# A nanobody interface on an AlpA family regulator

The target, an AlpA family phage regulatory protein from Acinetobacter, posed a problem of mixed chemistry. Its largely helical site set aromatic and aliphatic side chains among glutamates, glutamines and arginines, so a nanobody had to cover greasy surface without stranding polar groups. All structures and binding outcomes here were computed, not measured.

Target sequence: MSGPYLKTTEVGQRYGGVSGRTLHRWQQTRDFPKPAISYRGGASLWKIEDLEDWEQKQFTQLGTA

Starting nanobody: QVQLVESGGGLVQAGGSLRLSCAASGFTISSYDSRWYRQAPGKEREWVAAIAKGSGTTYYADSVKGRFTISRDNAKNTVYLQMNSLKPEDTAVYYCNVNNLLGANPGEEYWGQGTQVTVSA

This is the structural model for those sequences.
Amino acid sequence: MSGPYLKTTEVGQRYGGVSGRTLHRWQQTRDFPKPAISYRGGASLWKIEDLEDWEQKQFTQLGTA
Amino acid sequence: QVQLVESGGGLVQAGGSLRLSCAASGFTISSYDSRWYRQAPGKEREWVAAIAKGSGTTYYADSVKGRFTISRDNAKNTVYLQMNSLKPEDTAVYYCNVNNLLGANPGEEYWGQGTQVTVSA
């Protein structure tokens, strides 16, 4: 069971198979949260809480009518 | 081919409860993020609740937290909104929405036609 953090592959799976490159692009285009922990040349880890906060912001927007 | 149909609306006294249903046909509802919106006469449409496709995590507008519960039954291909402790200000047409907002290929979005909920004082 993963704790309060998800690694890049787990975050991608959360969103239906999104690549790490797409997650990085979303940081610039969709205000996607940066990893809470990121080492040079190492793994990136996102807080689940940060992902949930971002998801709520996405969901609160008006849909297209 | 593809359709969302809301049901379960009606007239209820303040303090009462209703359960709305949003039945999908022509696609698998659990493959999409699902949301409920509402629109009262003369007001802008507002978001009410959401359930994420992957995690199943639920999200609520502050005005309904603790009173409304969104859920999904994958076997019935249906999303529900359980509304408890209803207030007159909850009076609105409620709309079901699905889209792939949190996915690699956002773009498909479907809306139901709406179901009226009226809460009398």
């Amino acid at each position: 069971m993963s704790g309060p953090y998800l690694k890049t592959t787990e975050v991608g799976q959360r969103y239906g198979g999104v690549s790490g490159r797409t997650l990085h692009r979303w940081q610039q285009t969709r205000d996607f949260p940066k990893p809470a922990i990121s080492y040079r040349g190492g793994a990136s880890l996102w807080k689940i809480e940060d992902l949930e906060d971002w998801e709520q912001k996405q969901f609160t927007q008006l849909g297209t009518a | 081919q593809v359709q969302l149909v809301e049901s379960g609306g009606g007239l209820v006294q303040a303090g009462g409860s209703l359960r709305l249903s949003c039945a999908a046909s022509g696609f698998t509802i659990s493959s999409y993020d699902s949301r409920w919106y509402r629109q009262a006469p003369g007001k802008e449409r507002e978001w009410v609740a959401a359930i994420a496709k992957g995690s199943g995590t639920t999200y609520y507008a502050d005005s309904v937290k603790g009173r409304f519960t969104i859920s999904r039954d994958n076997a019935k291909n249906t999303v529900y909104l359980q509304m408890n402790s209803l207030k007159p200000e909850d009076t609105a047409v409620y709309y079901c929405n699905v889209n792939n907002l949190l996915g690699a290929n956002p773009g498909e979005e479907y809306w139901g036609q709406g179901t009226q909920v009226t809460v009398s004082a």

Numbering ran sequentially along each chain, not by an antibody scheme. At the start, binder D33, R35, W47, A50, A52, Y59, L101 and L102 surrounded target F59. Each mutant was made from, and compared with, the best binder so far, called the working design. Edits were discarded unless noted.

## CDR3 and the rim around target F59

The first mutant was A50G/L101G/G103K/E109L. Binder A50 had touched target F59, L101 had met Q58 and F59 with a backbone hydrogen bond to R30, G103 had grazed the surface near W26, and E109 had hydrogen-bonded to T64. If these edits were introduced, binding was predicted to weaken. No reliable pose emerged, possibly because the two glycines removed cover from target F59.

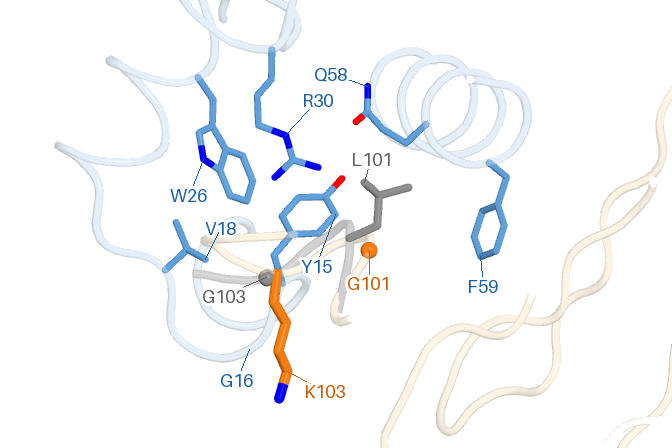
L101G and G103K near target Y15, W26, R30 and F59, with old side chains gray, new ones orange and target residues blue. Each close-up shows one of several predicted models, with close polar atoms joined by dashes; only those that persist from model to model count as bonds in the text.

Next came R35V/T57S/L101I/G107Y. Binder R35 had lain against target F59 and hydrogen-bonded to the F59 and Q61 backbone, T57 had touched E52, L101 had met R30, Q58 and F59, and G107 had lacked a steady partner. The bottom line was greatly improved predicted binding, and this became the working design.

Binder V35 still touched target F59, S57 hydrogen-bonded to E52, and I101 additionally reached L62, while Y107 made no lasting contact. The binder's G103 backbone gained a bond to target R30, and A52 eased away from F59. A more hydrophobic rim around target F59 and L62 may have helped, though no single edit could be credited.

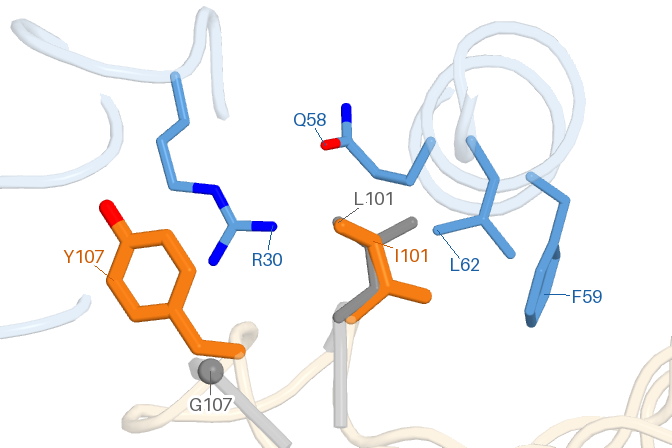
L101I and G107Y, shown with target R30, Q58, F59 and L62.

In V35T/A50L/Y59H/G103M, binder V35 and A50 had flanked target F59, and G103 had bonded to R30. Binder Y59 had lain across target E52, E55, Q56 and F59, hydrogen-bonding to E55. With these edits, affinity was expected to fall sharply. The pose shifted: binder T35 and L50 touched target F59 and M103 reached Y15, but H59 only brushed E52, and the S57 bond disappeared. New contacts elsewhere apparently could not offset these losses.

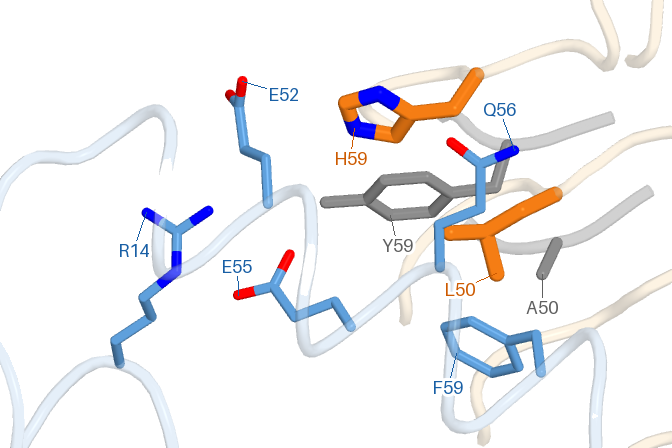
Y59H and A50L beside target E52, E55, Q56 and F59.

V35R/S57T/I101L/L102F restored three starting residues where the binder had met target F59, E52 and L62. It also replaced L102, which had nestled among target Y15, W54, E55, Q58 and F59. The computed binding call was a large loss. No dependable pose was available to separate the reversions from the added ring.

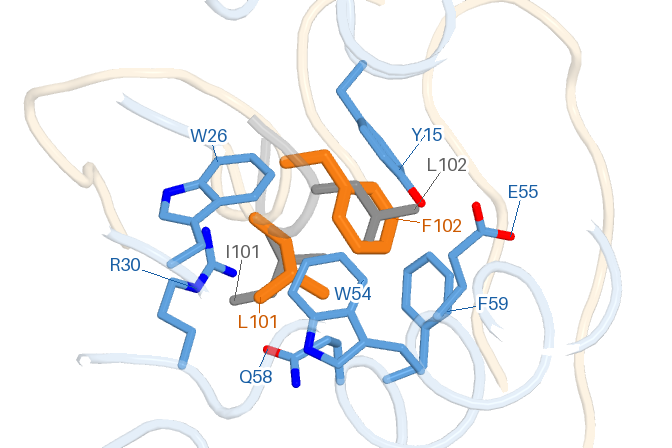
L102F and I101L near target Y15, R30, W54 and F59.

## CDR2 against the target helix

Y59I/I101L changed the tyrosine bonded to target E55 and the isoleucine touching target Q58, F59 and L62. If this pair was introduced, modelled binding weakened greatly. The pose was uncertain, but losing the broad ring, the branching at 101, or both could have loosened the fit.

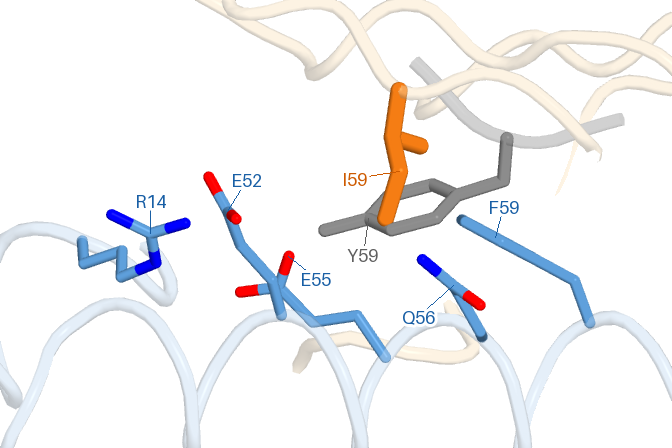
Y59I beside target E52, E55, Q56 and F59.

A50G/Y59F removed a methyl group that had touched target F59 and the hydroxyl that had bonded to target E55. The bottom line was essentially unaffected predicted binding, and the working design stayed. Binder G50 hardly reached target F59, while the new phenylalanine still covered target E55, Q56 and F59. This suggested that the ring at binder position 59 mattered more than its hydrogen bond.

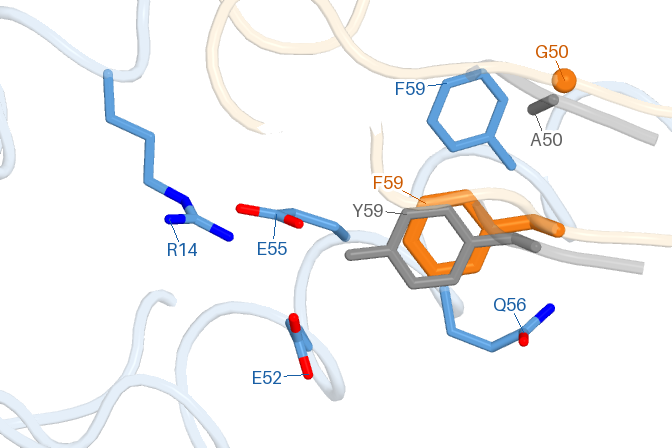
Y59F and A50G beside target E55, Q56 and F59.

## CDR3 at target Y15 and W54

I101R/L102F/G103T/A104P altered a continuous stretch. Binder I101 and G103 had bonded to target R30, L102 had sat against Y15 and W54, and A104 had skimmed V18 and W26. With these changes, affinity was expected to drop steeply. Binder F102 kept the leucine's partners and P104 met target V18, but R101 left Q58 and F59 and lay near the like-charged R30. Repulsion, along with lost hydrogen bonds from binder positions 57 and 103, probably contributed.

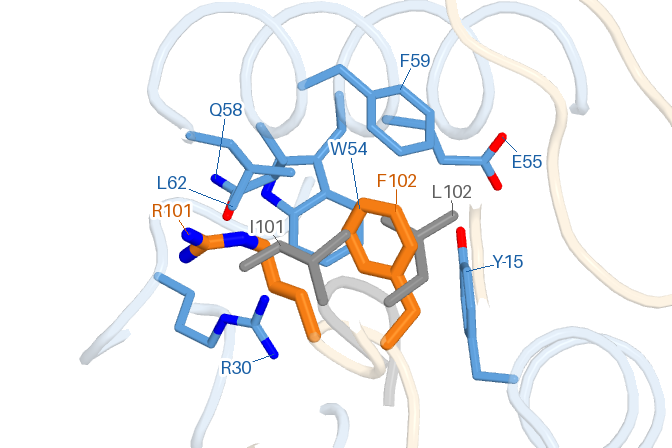
L102F and I101R among target Y15, R30, W54, F59 and L62.

L102Y/A104F replaced the leucine beside target Y15 and W54 and the alanine lightly touching target V18 and W26. The predicted binding call was a heavy loss. The binder could not be placed with confidence, perhaps because two added rings crowded the loop.

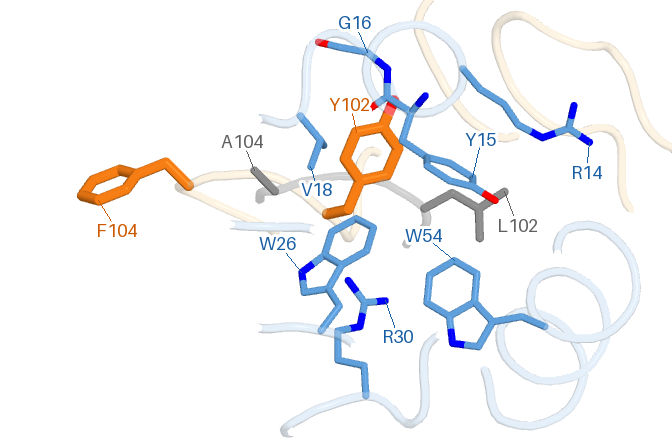
L102Y and A104F laid onto the earlier design's pose, near target Y15, V18, W26 and W54.

In D33I/A52N/L102H/G103V, binder D33 had touched target F59 and A52 had grazed it, while L102 had met Y15 and W54 and G103 had bonded to R30. If these edits were made, binding was predicted to weaken greatly. No trustworthy pose resulted. Histidine may have been too polar for the leucine's place, or valine too restrictive for the glycine's backbone.

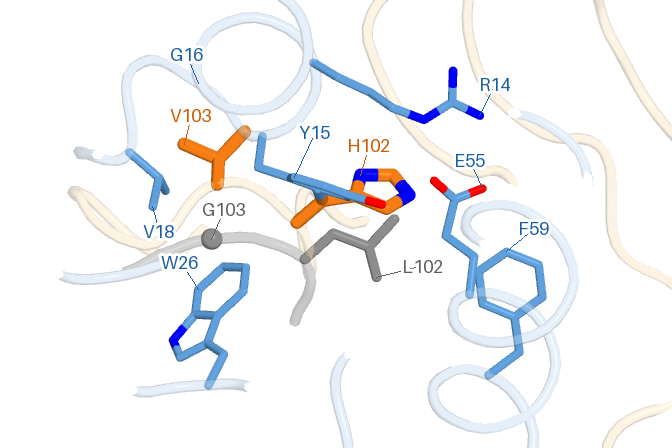
L102H and G103V near target Y15, W26, E55 and F59.

## Both flanks of target F59

V35R/N105D changed a valine resting on target F59 and an asparagine with no steady partner. The bottom line was much poorer predicted binding. Binder R35 touched target F59 and hydrogen-bonded to its backbone, D105 stayed free, and S57 lost its bond to target E52. Burying arginine's charge may have cost more than its bond repaid, although an indirect effect of D105 remained possible.

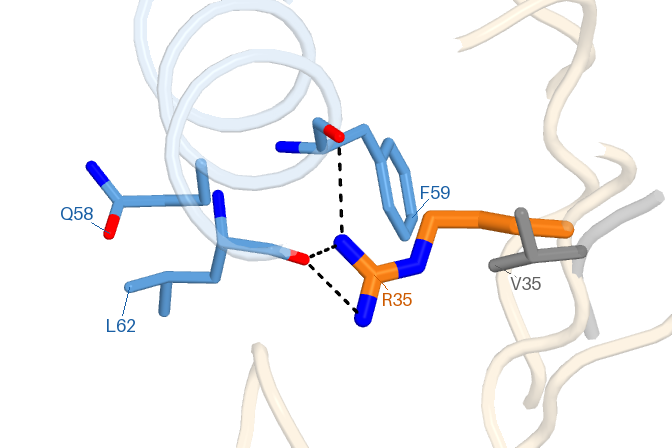
V35R beside target Q58, F59 and L62.

In V35R/S57N/I101F/A104G, binder V35 and I101 had bordered target F59, S57 had bonded to E52, and A104 had brushed V18 and W26. With this set, affinity was expected to decrease markedly. The pose was unresolved, so crowding by the larger residues at 35 and 101 was only a guess.

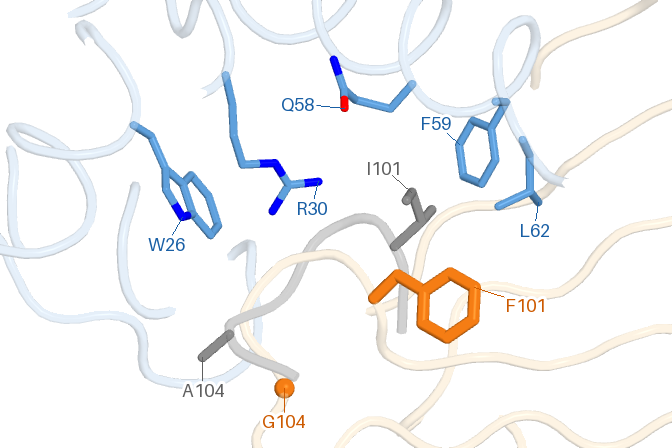
I101F and A104G laid onto the earlier design's pose, near target W26, R30, F59 and L62.

S57N/Y59W/L102A/G103N replaced the binder's hydrogen-bond partners for target E52, E55 and R30, plus the leucine against target Y15 and W54. The computed call was a large loss of binding. No firm arrangement was found. Alanine plausibly left a gap, and tryptophan could not be judged separately.

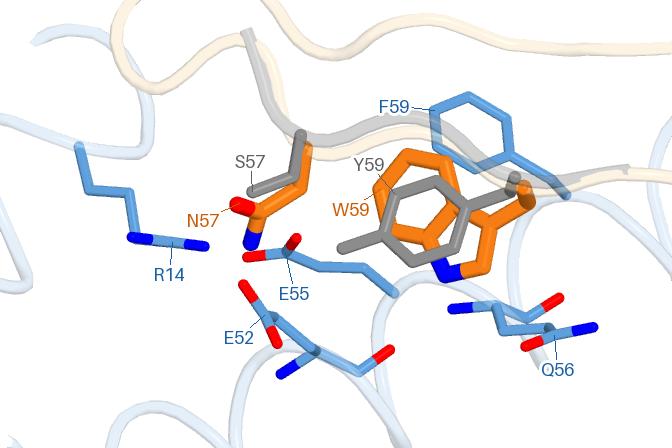
Y59W and S57N laid onto the earlier design's pose, beside target E52, E55, Q56 and F59.

In D33L/Y59K/I101Y/G103S, the first three binder residues had all touched target F59, and G103 had bonded to target R30. If these edits were introduced, modelled binding became far weaker. The new contacts could not be read reliably, but reshaping so much of the rim probably spoiled its fit.

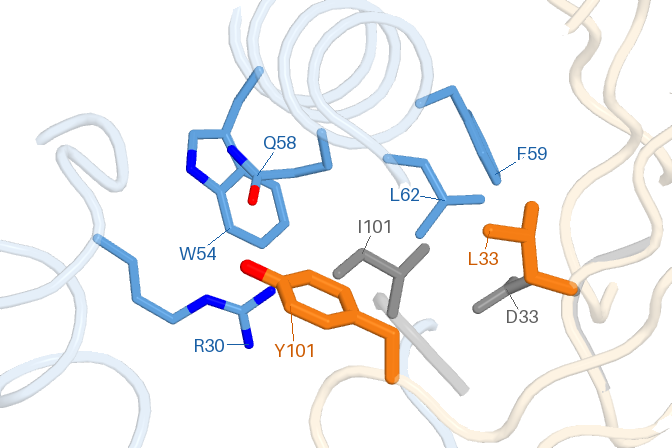
I101Y and D33L laid onto the earlier design's pose, near target R30, Q58, F59 and L62.

## The CDR2 tip and its neighbors

G54N/N105G changed two binder residues, neither of which had held a steady target contact. The bottom line was much stronger predicted binding, and this became the working design.

Binder N54 lay against target R14 and hydrogen-bonded to its backbone, while G105 stayed free. Elsewhere, binder Y37 gained a bond to the target F59 backbone, W47 reached Q56, and N99 met L62. The new amide likely anchored the edge of the site, though glycine at 105 may also have helped CDR3 settle.

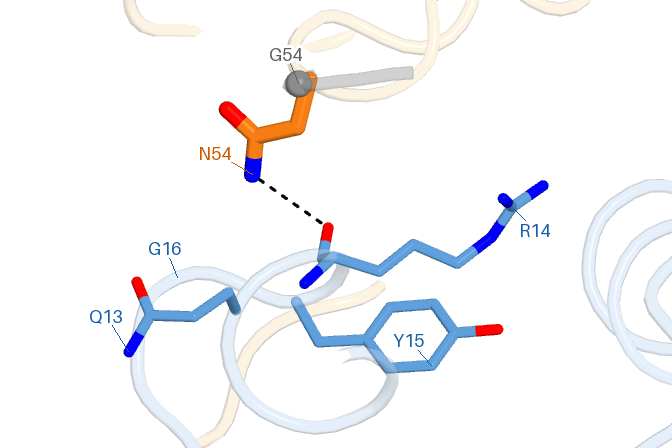
G54N beside target Q13, R14, Y15 and G16.

In A50L/S55Y, binder A50 had touched target F59, and S55 had skimmed target R14 and E55. With this pair, affinity was expected to fall substantially. Binder L50 still met target F59, and Y55 found no stable partner. Binder W47 gained a bond to target T60 but lost F59, while Y37 lost its packing against L62 and N54 against R14. The larger leucine may have wedged the surfaces apart.

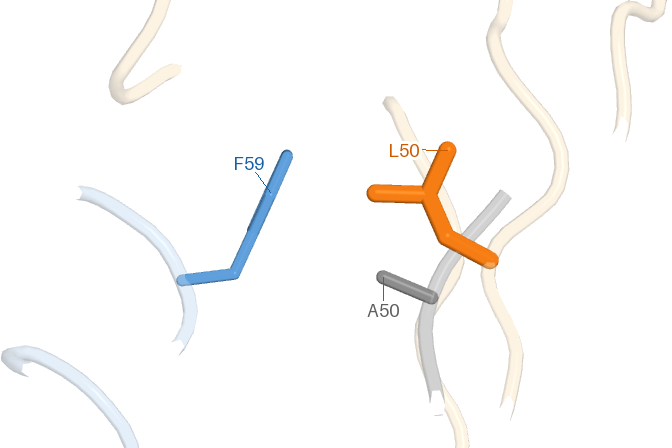
A50L beside target F59.

## CDR3 beside target R30

In D33M/A52Y/S55Q/I101E, binder D33 had touched target F59, A52 and S55 had grazed E55, and I101 had met R30, Q58, F59 and L62. The predicted binding call was a severe loss. No credible pose emerged. Extra CDR2 bulk and a charge on the hydrophobic rim were both plausible causes.

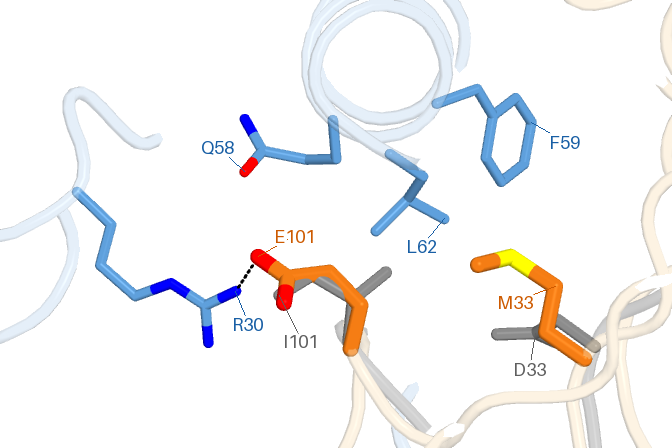
I101E and D33M near target R30, Q58, F59 and L62.

In I101D/L102F/G103T/A104P, binder I101 had covered target Q58, F59 and L62, L102 had met Y15 and W54, G103 had bonded to R30, and A104 had brushed V18, T22 and W26. If these edits were made, binding was predicted to weaken sharply. Binder D101 formed a salt bridge with target R30 but gave up the isoleucine's packing. Binder F102 kept the leucine's partners, P104 met target V18, and T103 lost the backbone bond. Both charges at 101 had now fared poorly with the same companion edits, which pointed to lost packing or those companions rather than repulsion alone.

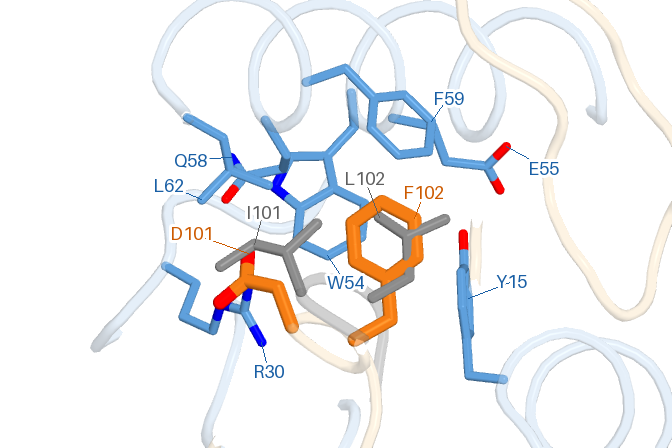
L102F and I101D among target Y15, R30, W54, F59 and L62.

## The whole interface

The best design carried R35V/G54N/T57S/L101I/N105G/G107Y. It was predicted to bind far better than the start, with a confidently modelled interface.

Final nanobody: QVQLVESGGGLVQAGGSLRLSCAASGFTISSYDSVWYRQAPGKEREWVAAIAKNSGSTYYADSVKGRFTISRDNAKNTVYLQMNSLKPEDTAVYYCNVNNILGAGPYEEYWGQGTQVTVSA

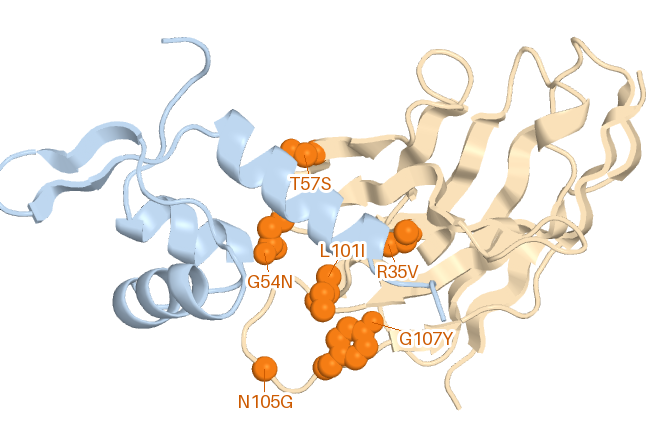
The final complex, with the target pale blue, the binder pale orange and side chains that differ from the start as orange spheres.

The predictions favored a close, mostly hydrophobic collar around target F59, formed by binder D33, V35, W47, a small residue at 50, tyrosine or phenylalanine at 59, and the aliphatic I101 and L102. Those last two extended the cover to target L62, Y15 and W54. Around it they favored compact polar contacts: binder N54 to the target R14 backbone, S57 to E52, Y37 to the F59 backbone, and the I101 and G103 backbones to R30.

They disfavored arginine at binder position 35, leucine at 50, loss of the six-membered ring at 59, charge at 101, and the replacements tried for L102 and G103, although each was seen only alongside other edits. An added hydrogen bond or salt bridge did not appear to compensate for disturbed packing around target F59.